The target is a STAS/SEC14 domain-containing protein from Planococcaceae.

Target sequence: MLVVEKERYNMAIYEAKQELHVQILGFIRDDVVDEYIADLTATTKRVSKNMYTLVVDATYQAPVPRKVSANLGATMMTYGTLGFKEILIIMPVSKIAYVQIRNGLEPYNFPGKLYDTLAEFEARQR

Starting minibinder sequence: MDQNIIDDVIDVFQDVVERDKIPLTVHEIDKVILDVVAGFENTGEEVTEKNIERAVIRAVAAL

Co-folded model of the target and the binder:
Amino acid sequence: MLVVEKERYNMAIYEAKQELHVQILGFIRDDVVDEYIADLTATTKRVSKNMYTLVVDATYQAPVPRKVSANLGATMMTYGTLGFKEILIIMPVSKIAYVQIRNGLEPYNFPGKLYDTLAEFEARQR
Amino acid sequence: MDQNIIDDVIDVFQDVVERDKIPLTVHEIDKVILDVVAGFENTGEEVTEKNIERAVIRAVAAL
Repeated sequence: MLVVEKERYNMAIYEAKQELHVQILGFIRDDVVDEYIADLTATTKRVSKNMYTLVVDATYQAPVPRKVSANLGATMMTYGTLGFKEILIIMPVSKIAYVQIRNGLEPYNFPGKLYDTLAEFEARQR
Repeated sequence: MDQNIIDDVIDVFQDVVERDKIPLTVHEIDKVILDVVAGFENTGEEVTEKNIERAVIRAVAAL
């Protein structure tokens, strides 16, 4: 069920799978980040988050500007504070954006699992 | 490749693409950014917002 549909991201709840999916689309400015976090916070209140997997699909995320890049790791670490059972990240196809995420997370111990491609994510079966 | 140049190019590139509503795939975005950065590194041209904007517009037109 699609809950949020905006130009730069969408959020969907898949009750049968107990997954909350977020898809990042294109360019993300710092002002969009605040709106995104607010929408994600509101959406997480609609589910029993400790039973749910958070899936962040960054496949189509574009390279981010300096203001966003500077806080990218800290922003991603907030996913670990929401109380989800598991956090899965699908890395962007953009090589620049891929490196931005990896470098942003380097100083942190990120609690989620990263998938280099959508295909790897889809093949992850237990 | 100089990270300050890459970051400056990304900032201006985003401003241009959003202002002009240029539809680009993520693959094209990577290509334009890297081509513009390479251009500055190869020529030694001064890295300014105006020079980046001109280079971005030219690189997009050449896609």

However plausible they seem, the structures and binding effects described here are computed predictions, not measurements.

Q: Rank the binder mutation Glu18Gln against the incumbent, the best design so far: which binds the target more strongly?

A: Neither; they are predicted to be equivalent, so the starting design remains the incumbent. Glu18, on the binder's first helix, forms salt bridges with target Arg8 and Arg29 and rests against target Phe27. Glutamine gives these up but hydrogen-bonds to and packs against Arg29, while binder His27 gains contact with target Val93. The negative charge therefore seems dispensable.

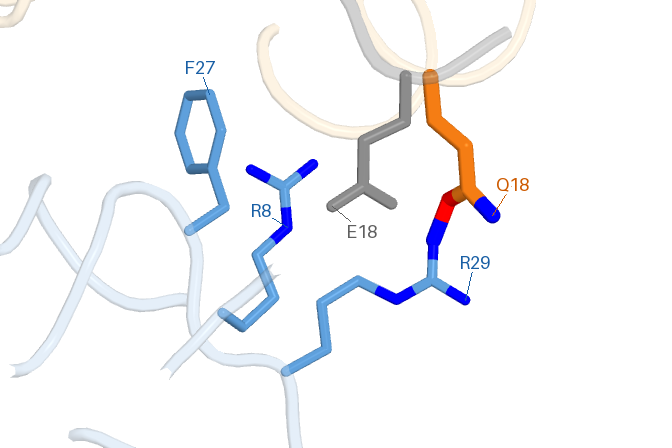
Glu18Gln, with the old side chain in gray, the new one in orange, and target Arg8, Phe27 and Arg29 in blue. Dashes in these pictures mark polar contacts in a single prediction; the text counts only contacts that most of the models share.

Q: Can I order Ile10Arg+Glu18Gln without worrying about losing binding?

A: No, predicted binding drops sharply. In the incumbent, Ile10 on the first helix lies against target Pro63, whereas the variant cannot be placed reliably on the target. Since Glu18Gln alone is tolerated, Ile10Arg is the likely cause, perhaps because a long, charged side chain suits this nonpolar contact poorly.

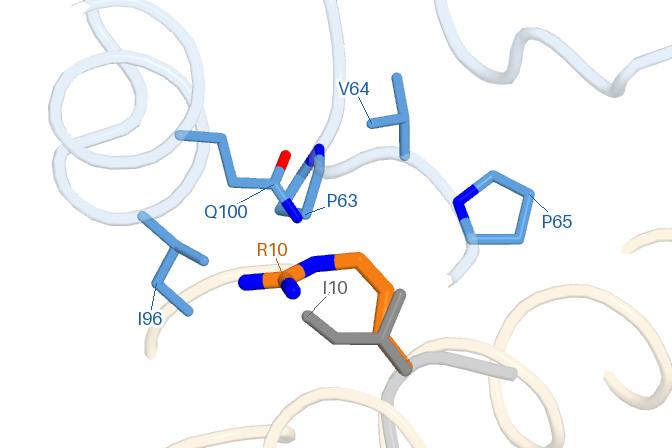
Ile10Arg overlaid on the incumbent's pose, near target Pro63, Val64, Pro65 and Ile96.

Q: How does Ile10Tyr+Asp15Phe look for binding?

A: Very poor; modelled binding deteriorates greatly, and no convincing bound arrangement emerges. Both mutations put aromatic rings on the first helix, where Ile10 meets target Pro63 and Asp15 has no consistent partner. Tyrosine may be too bulky for its site, but the two effects cannot be separated.

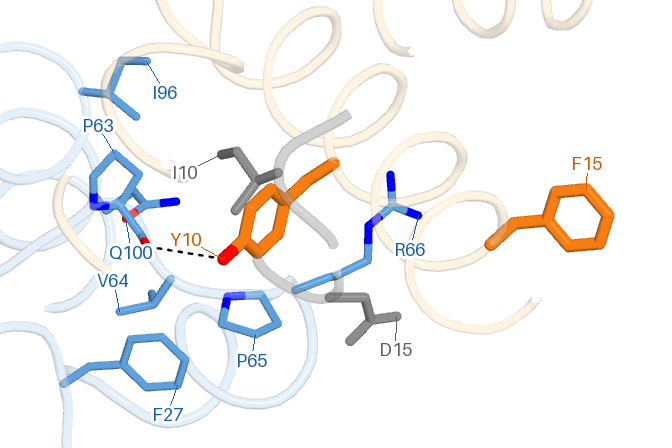
Ile10Tyr+Asp15Phe, with target residues including Phe27, Pro63, Pro65 and Arg66.

Q: With Asp8Trp+Asp30Leu, is binding to the target tightened or loosened?

A: Greatly loosened, according to the prediction, which leaves the binder's placement uncertain. In the incumbent, Asp8 on the first helix forms a salt bridge with target Arg66. Asp30 on the second helix hydrogen-bonds to target Ser94 and the Lys95 backbone, and packs against Ser94 and Ile96. Neither replacement can reproduce those polar interactions, although this pair does not show which loss matters more.

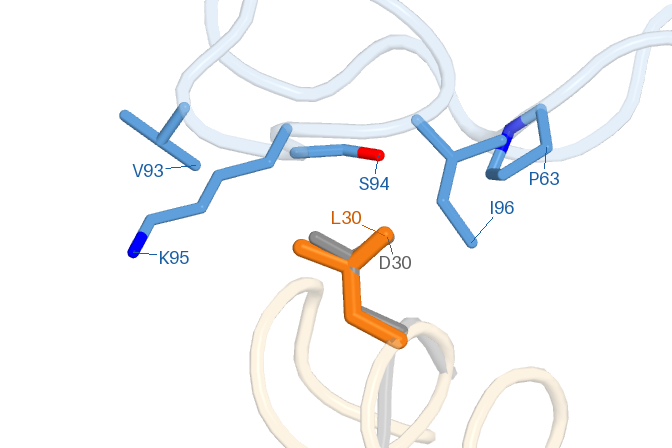
Asp30Leu overlaid on the incumbent's pose, beside target Ser94, Lys95 and Ile96.

Q: How does Thr43Gly change affinity for the target?

A: It is predicted to leave affinity about the same, and it is not carried forward. Neither threonine nor glycine at this second-helix position makes lasting contact with the target. Binder Asp7 picks up packing and a salt bridge with target Arg66, without evident benefit.

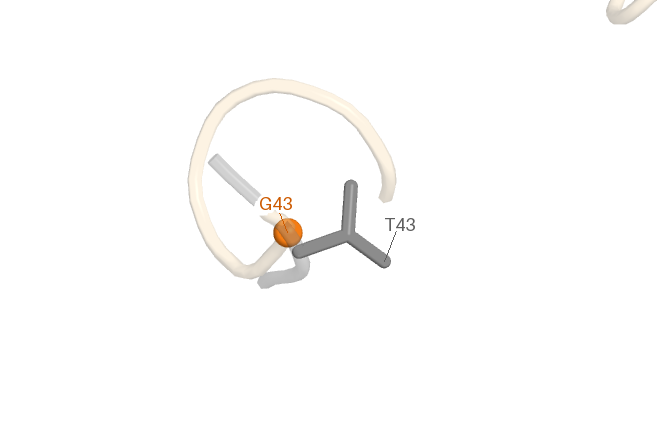
Thr43Gly, with no target residue near enough to be drawn.

Q: Categorise Glu18Gln+Val26Arg: affinity-enhancing, affinity-reducing, or affinity-neutral?

A: Affinity-reducing, as computed. Val26, on the second helix, sits against target Tyr60, Val93 and Ser94. Arginine packs against target Tyr60, Ala62 and Val93 and hydrogen-bonds to the backbone of Leu25 and Tyr60. Binder Gln18 makes only a hydrogen bond to target Arg29, and binder Gln14 gains one to the backbone of target Pro63.

However, binder Phe13, Val17 and Ile29 all lose contact with target Phe27. As Glu18Gln alone is neutral, the arginine probably shifts the binder, and the new hydrogen bonds seem not to repay the lost packing.

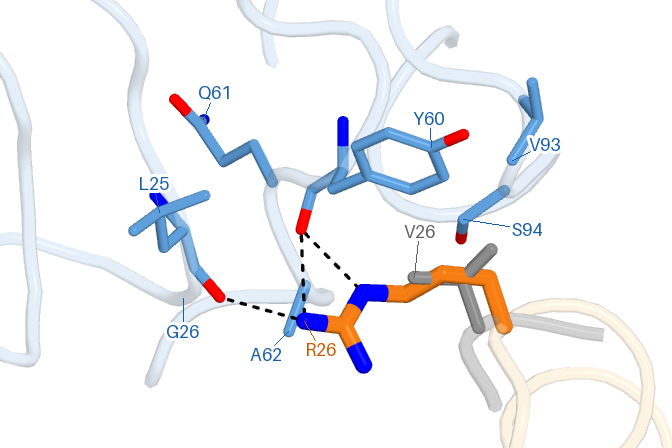
Val26Arg, with target residues including Leu25, Tyr60, Ala62 and Val93.

Q: Rank Asp8Glu+Asp30Tyr against the incumbent: which binds the target more strongly?

A: The incumbent is predicted to bind far more strongly. The variant gives no dependable complex, so its contacts are unknown. Glutamate retains the charge with which binder Asp8 pairs with target Arg66, whereas tyrosine puts a large ring where Asp30 hydrogen-bonds to target Ser94 and Lys95. Chemistry points to position 30, but this variant does not isolate it.

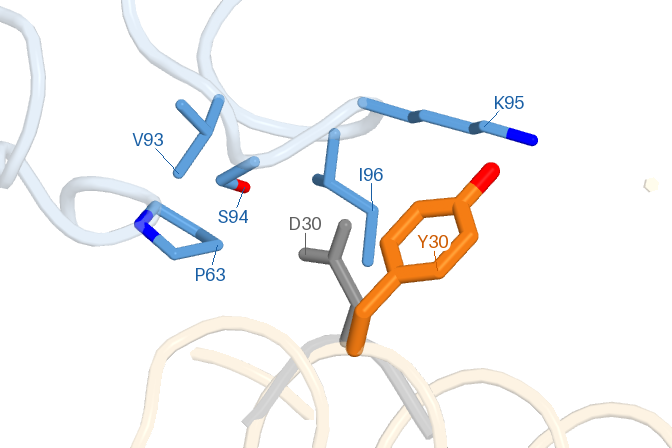
Asp30Tyr overlaid on the incumbent's pose, beside target Ser94, Lys95 and Ile96.

Q: Can I order Phe13Ala without worrying about losing binding?

A: Yes, binding is expected to hold steady, though the incumbent stays. Phe13 on the first helix leans on target Phe27, and alanine makes no lasting target contact. Meanwhile binder Asp7 gains a salt bridge with target Arg66, and binder His27 meets target Val93. Either the ring contributes little or these contacts compensate.

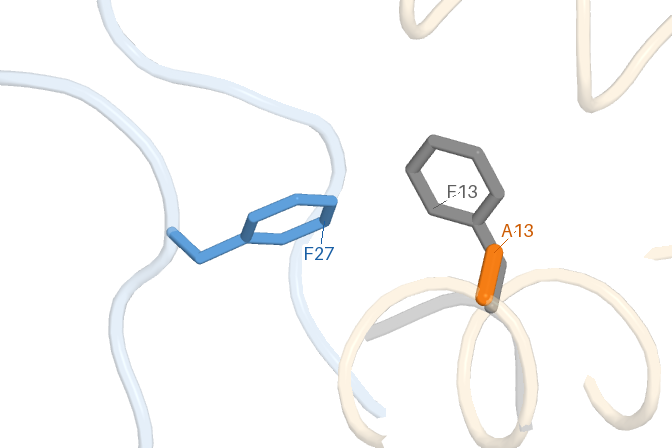
Phe13Ala beside target Phe27.

Q: How does Asp30Trp look for binding?

A: Very poor; predicted binding falls steeply, and the binder finds no well-defined position. This time the mutation at position 30 stands alone. A small carboxylate can accept hydrogen bonds from target Ser94 and the Lys95 backbone at the start of a target helix, which tryptophan cannot do. The same need would explain the variants carrying leucine or tyrosine here.

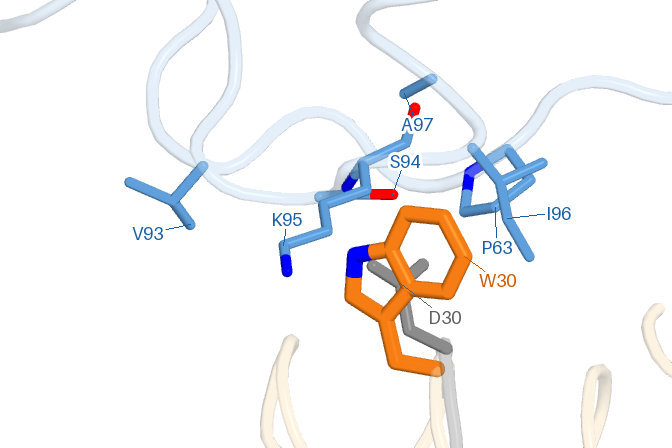
Asp30Trp overlaid on the incumbent's pose, near target Val93, Ser94, Lys95 and Ile96.

Q: With Phe13Arg, is binding to the target tightened or loosened?

A: Loosened, by the look of the model. Arginine gives up the contact with target Phe27 and only grazes target Pro63, and binder Val17 and Ile29 also come away from Phe27. Because alanine is tolerated, the missing ring is an unlikely explanation. More probably, the long, charged side chain disturbs the neighbouring nonpolar packing.

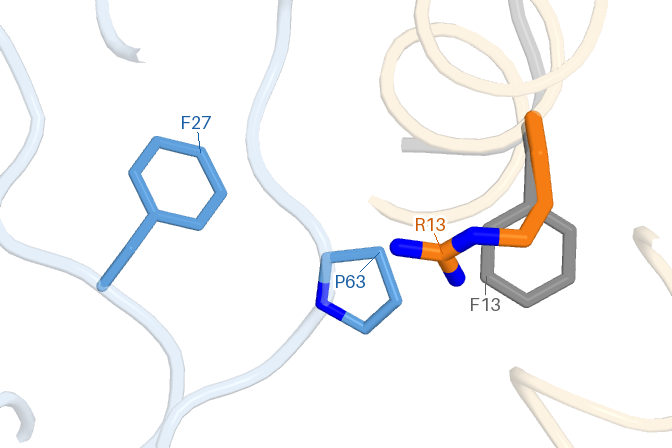
Phe13Arg with target Phe27 and Pro63.

Q: How does Ile10Met change affinity for the target?

A: It lowers predicted affinity a great deal. Methionine keeps isoleucine's contact with target Pro63 and also reaches Phe27 and Val64, while binder Asp7 gains a salt bridge with target Arg66. These contacts do not explain the loss. One possibility is that the site prefers isoleucine's branched shape to a flexible chain.

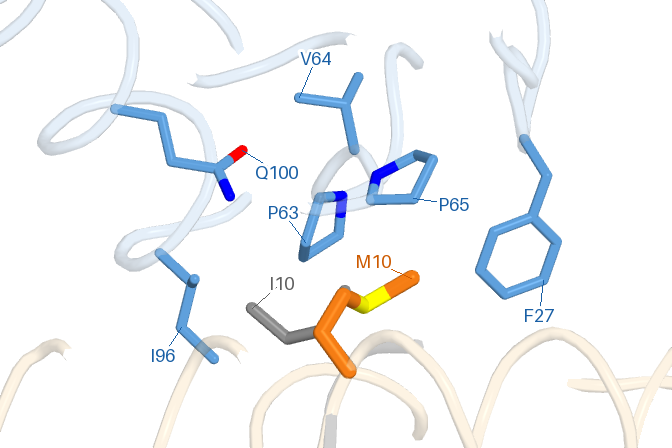
Ile10Met, with target residues including Phe27, Pro63 and Val64.

Q: Categorise Asp7Tyr+Val26Phe: affinity-enhancing, affinity-reducing, or affinity-neutral?

A: Affinity-enhancing in the prediction, so this variant becomes the incumbent. Asp7 on the first helix only brushes target Arg66, whereas tyrosine lies along target Pro65, Arg66 and Ser69 and hydrogen-bonds to Ser69. On the second helix, Phe26 keeps valine's contacts with target Tyr60, Val93 and Ser94 and adds Ala62.

In exchange, binder Asp11 loses its hydrogen bond to the target Arg66 backbone, and binder Gln14 and Ile29 part from target Pro65 and Phe27, respectively. The broader aromatic packing plausibly outweighs this, but neither mutation can be credited alone.

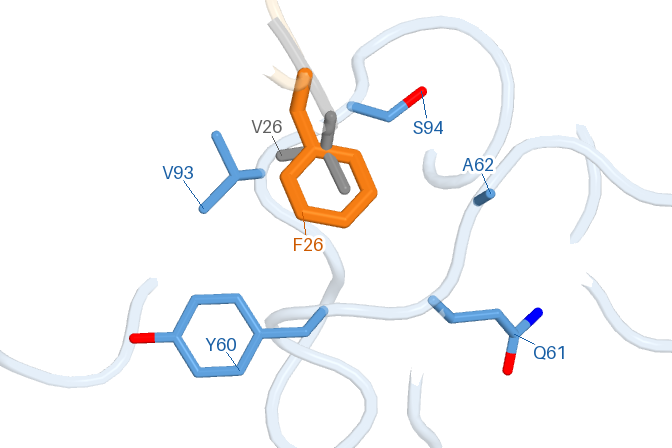
Val26Phe with target Tyr60, Gln61, Ala62, Val93 and Ser94.

Q: Rank Ile6Leu against the incumbent: which binds the target more strongly?

A: The variant is predicted to be stronger, and Leu6 joins Tyr7 and Phe26 in the incumbent. Neither isoleucine nor leucine at this first-helix position touches the target consistently. The neighbouring Tyr7 gains a hydrogen bond to target Gln100, so the benefit may be indirect, perhaps through a small adjustment of the helix.

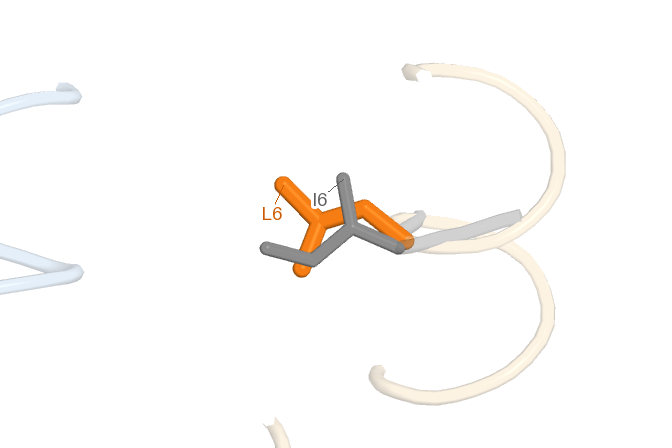
Ile6Leu, with no target residue near enough to be drawn.

Q: Can I order Glu18Ile without worrying about losing binding?

A: Yes, computed binding holds steady, and the incumbent is unchanged. Isoleucine loses glutamate's salt bridge with target Arg8 but still rests against target Phe27. As with glutamine, the charge appears optional, possibly because a surface salt bridge gains little over interactions with water.

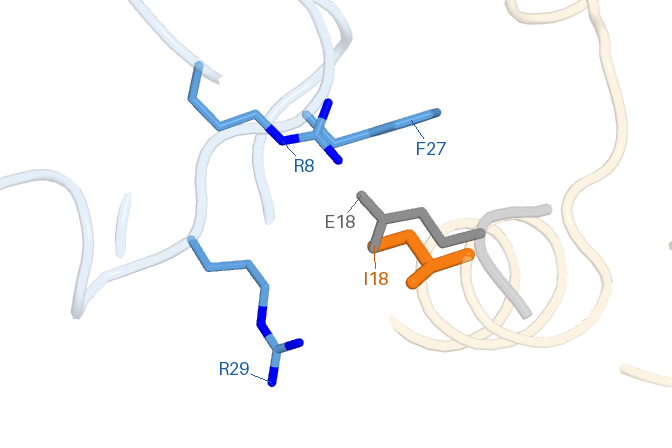
Glu18Ile with target Arg8, Phe27 and Arg29.

Q: How does Tyr7Glu look for binding?

A: Unremarkable, with predicted binding about the same, so Tyr7 stays. Glutamate gives up tyrosine's contacts with target Pro65, Ser69 and Gln100, but still packs against Arg66 and forms a salt bridge with it. Binder Asp11 also pairs with Arg66, and binder Gln14 regains target Pro65. Charge pairing apparently substitutes for the ring's packing and hydrogen bonds.

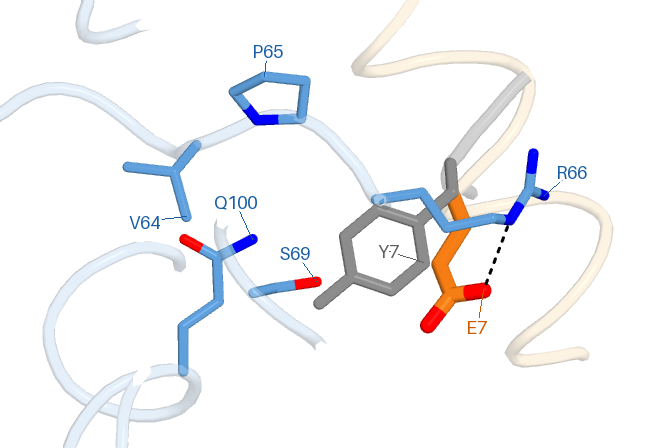
Tyr7Glu with target Val64, Pro65, Arg66, Ser69 and Gln100.

Q: With Ile10Val, is binding to the target tightened or loosened?

A: Loosened, as modelled, so Ile10 is kept. Valine still touches target Pro63 and adds Val64, but binder Tyr7 loses its packing against target Pro65 and its hydrogen bond to Gln100. Valine is branched like isoleucine but one carbon smaller, and it may seat the helix differently. Together with the other replacements here, this suggests that both size and shape matter.

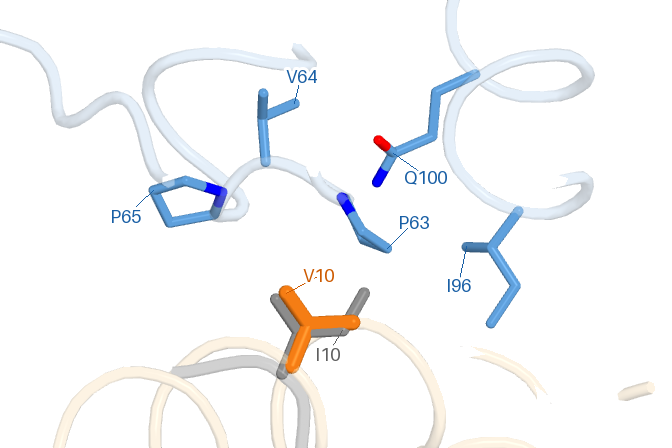
Ile10Val with target Pro63, Val64, Pro65, Ile96 and Gln100.

Q: How does Gln14Ile change affinity for the target?

A: It is predicted to raise affinity, and the variant becomes the incumbent. Gln14 on the first helix touches only target Phe27, while isoleucine spans Phe27, Val64 and Pro65. A nonpolar side chain probably suits this hydrophobic patch better than an amide. Binder Asp11 and Phe26 also pick up packing against target Pro65 and Val93, respectively, and binder Asp30 adds a hydrogen bond to the backbone of target Ile96.

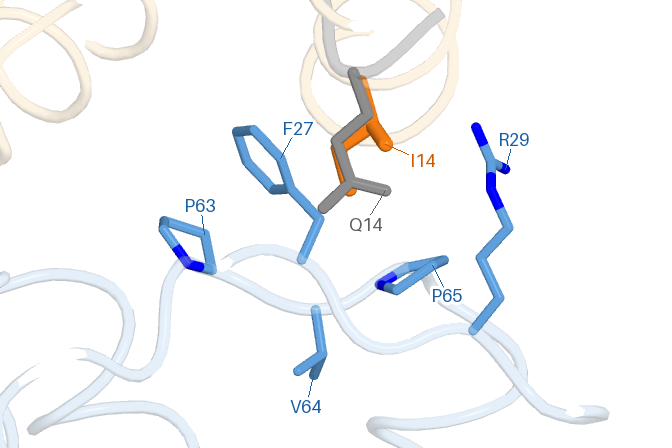
Gln14Ile with target Phe27, Arg29, Pro63, Val64 and Pro65.

The best design overall carries Ile6Leu+Asp7Tyr+Gln14Ile+Val26Phe. It is predicted to bind far better than the starting design, and its interface is modelled with confidence.

Final sequence: MDQNILYDVIDVFIDVVERDKIPLTFHEIDKVILDVVAGFENTGEEVTEKNIERAVIRAVAAL

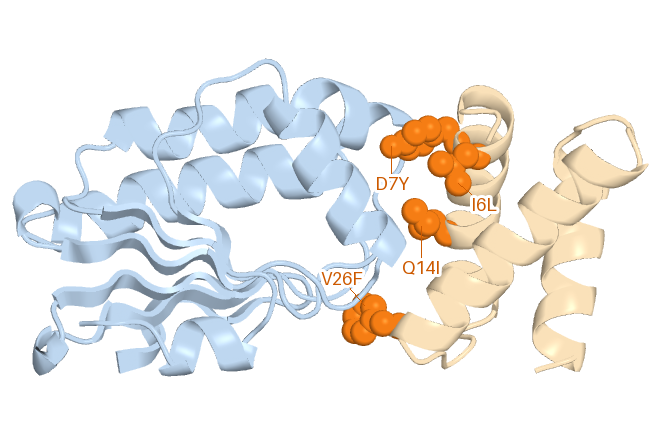
The whole final complex, with the target in pale blue, the binder in pale orange and the side chains that differ from the start as orange spheres.

For this target, the predictions favor two helices that lay nonpolar side chains over target Phe27, the Tyr60 to Pro65 loop, Val93 and Ile96. Binder positions 10 and 30 look the most demanding, calling for isoleucine against target Pro63 and aspartate beside target Ser94 and the Lys95 and Ile96 backbone. Isoleucine is favored at binder position 14 and leucine at 6, as is Phe26 introduced together with Tyr7. Binder Val17, Ile29, Ile33 and Leu34 complete the packing, and Asp8 and Asp11 engage target Arg66, though none of these is tested alone.

There is more freedom at binder position 7, where glutamate matches tyrosine, at 13, which accepts alanine, and at 18, which accepts glutamine or isoleucine. The predictions argue against resizing Ile10, putting bulky or nonpolar side chains in place of Asp30, and placing arginine at 13 or probably 26, where it comes with lost packing around target Phe27.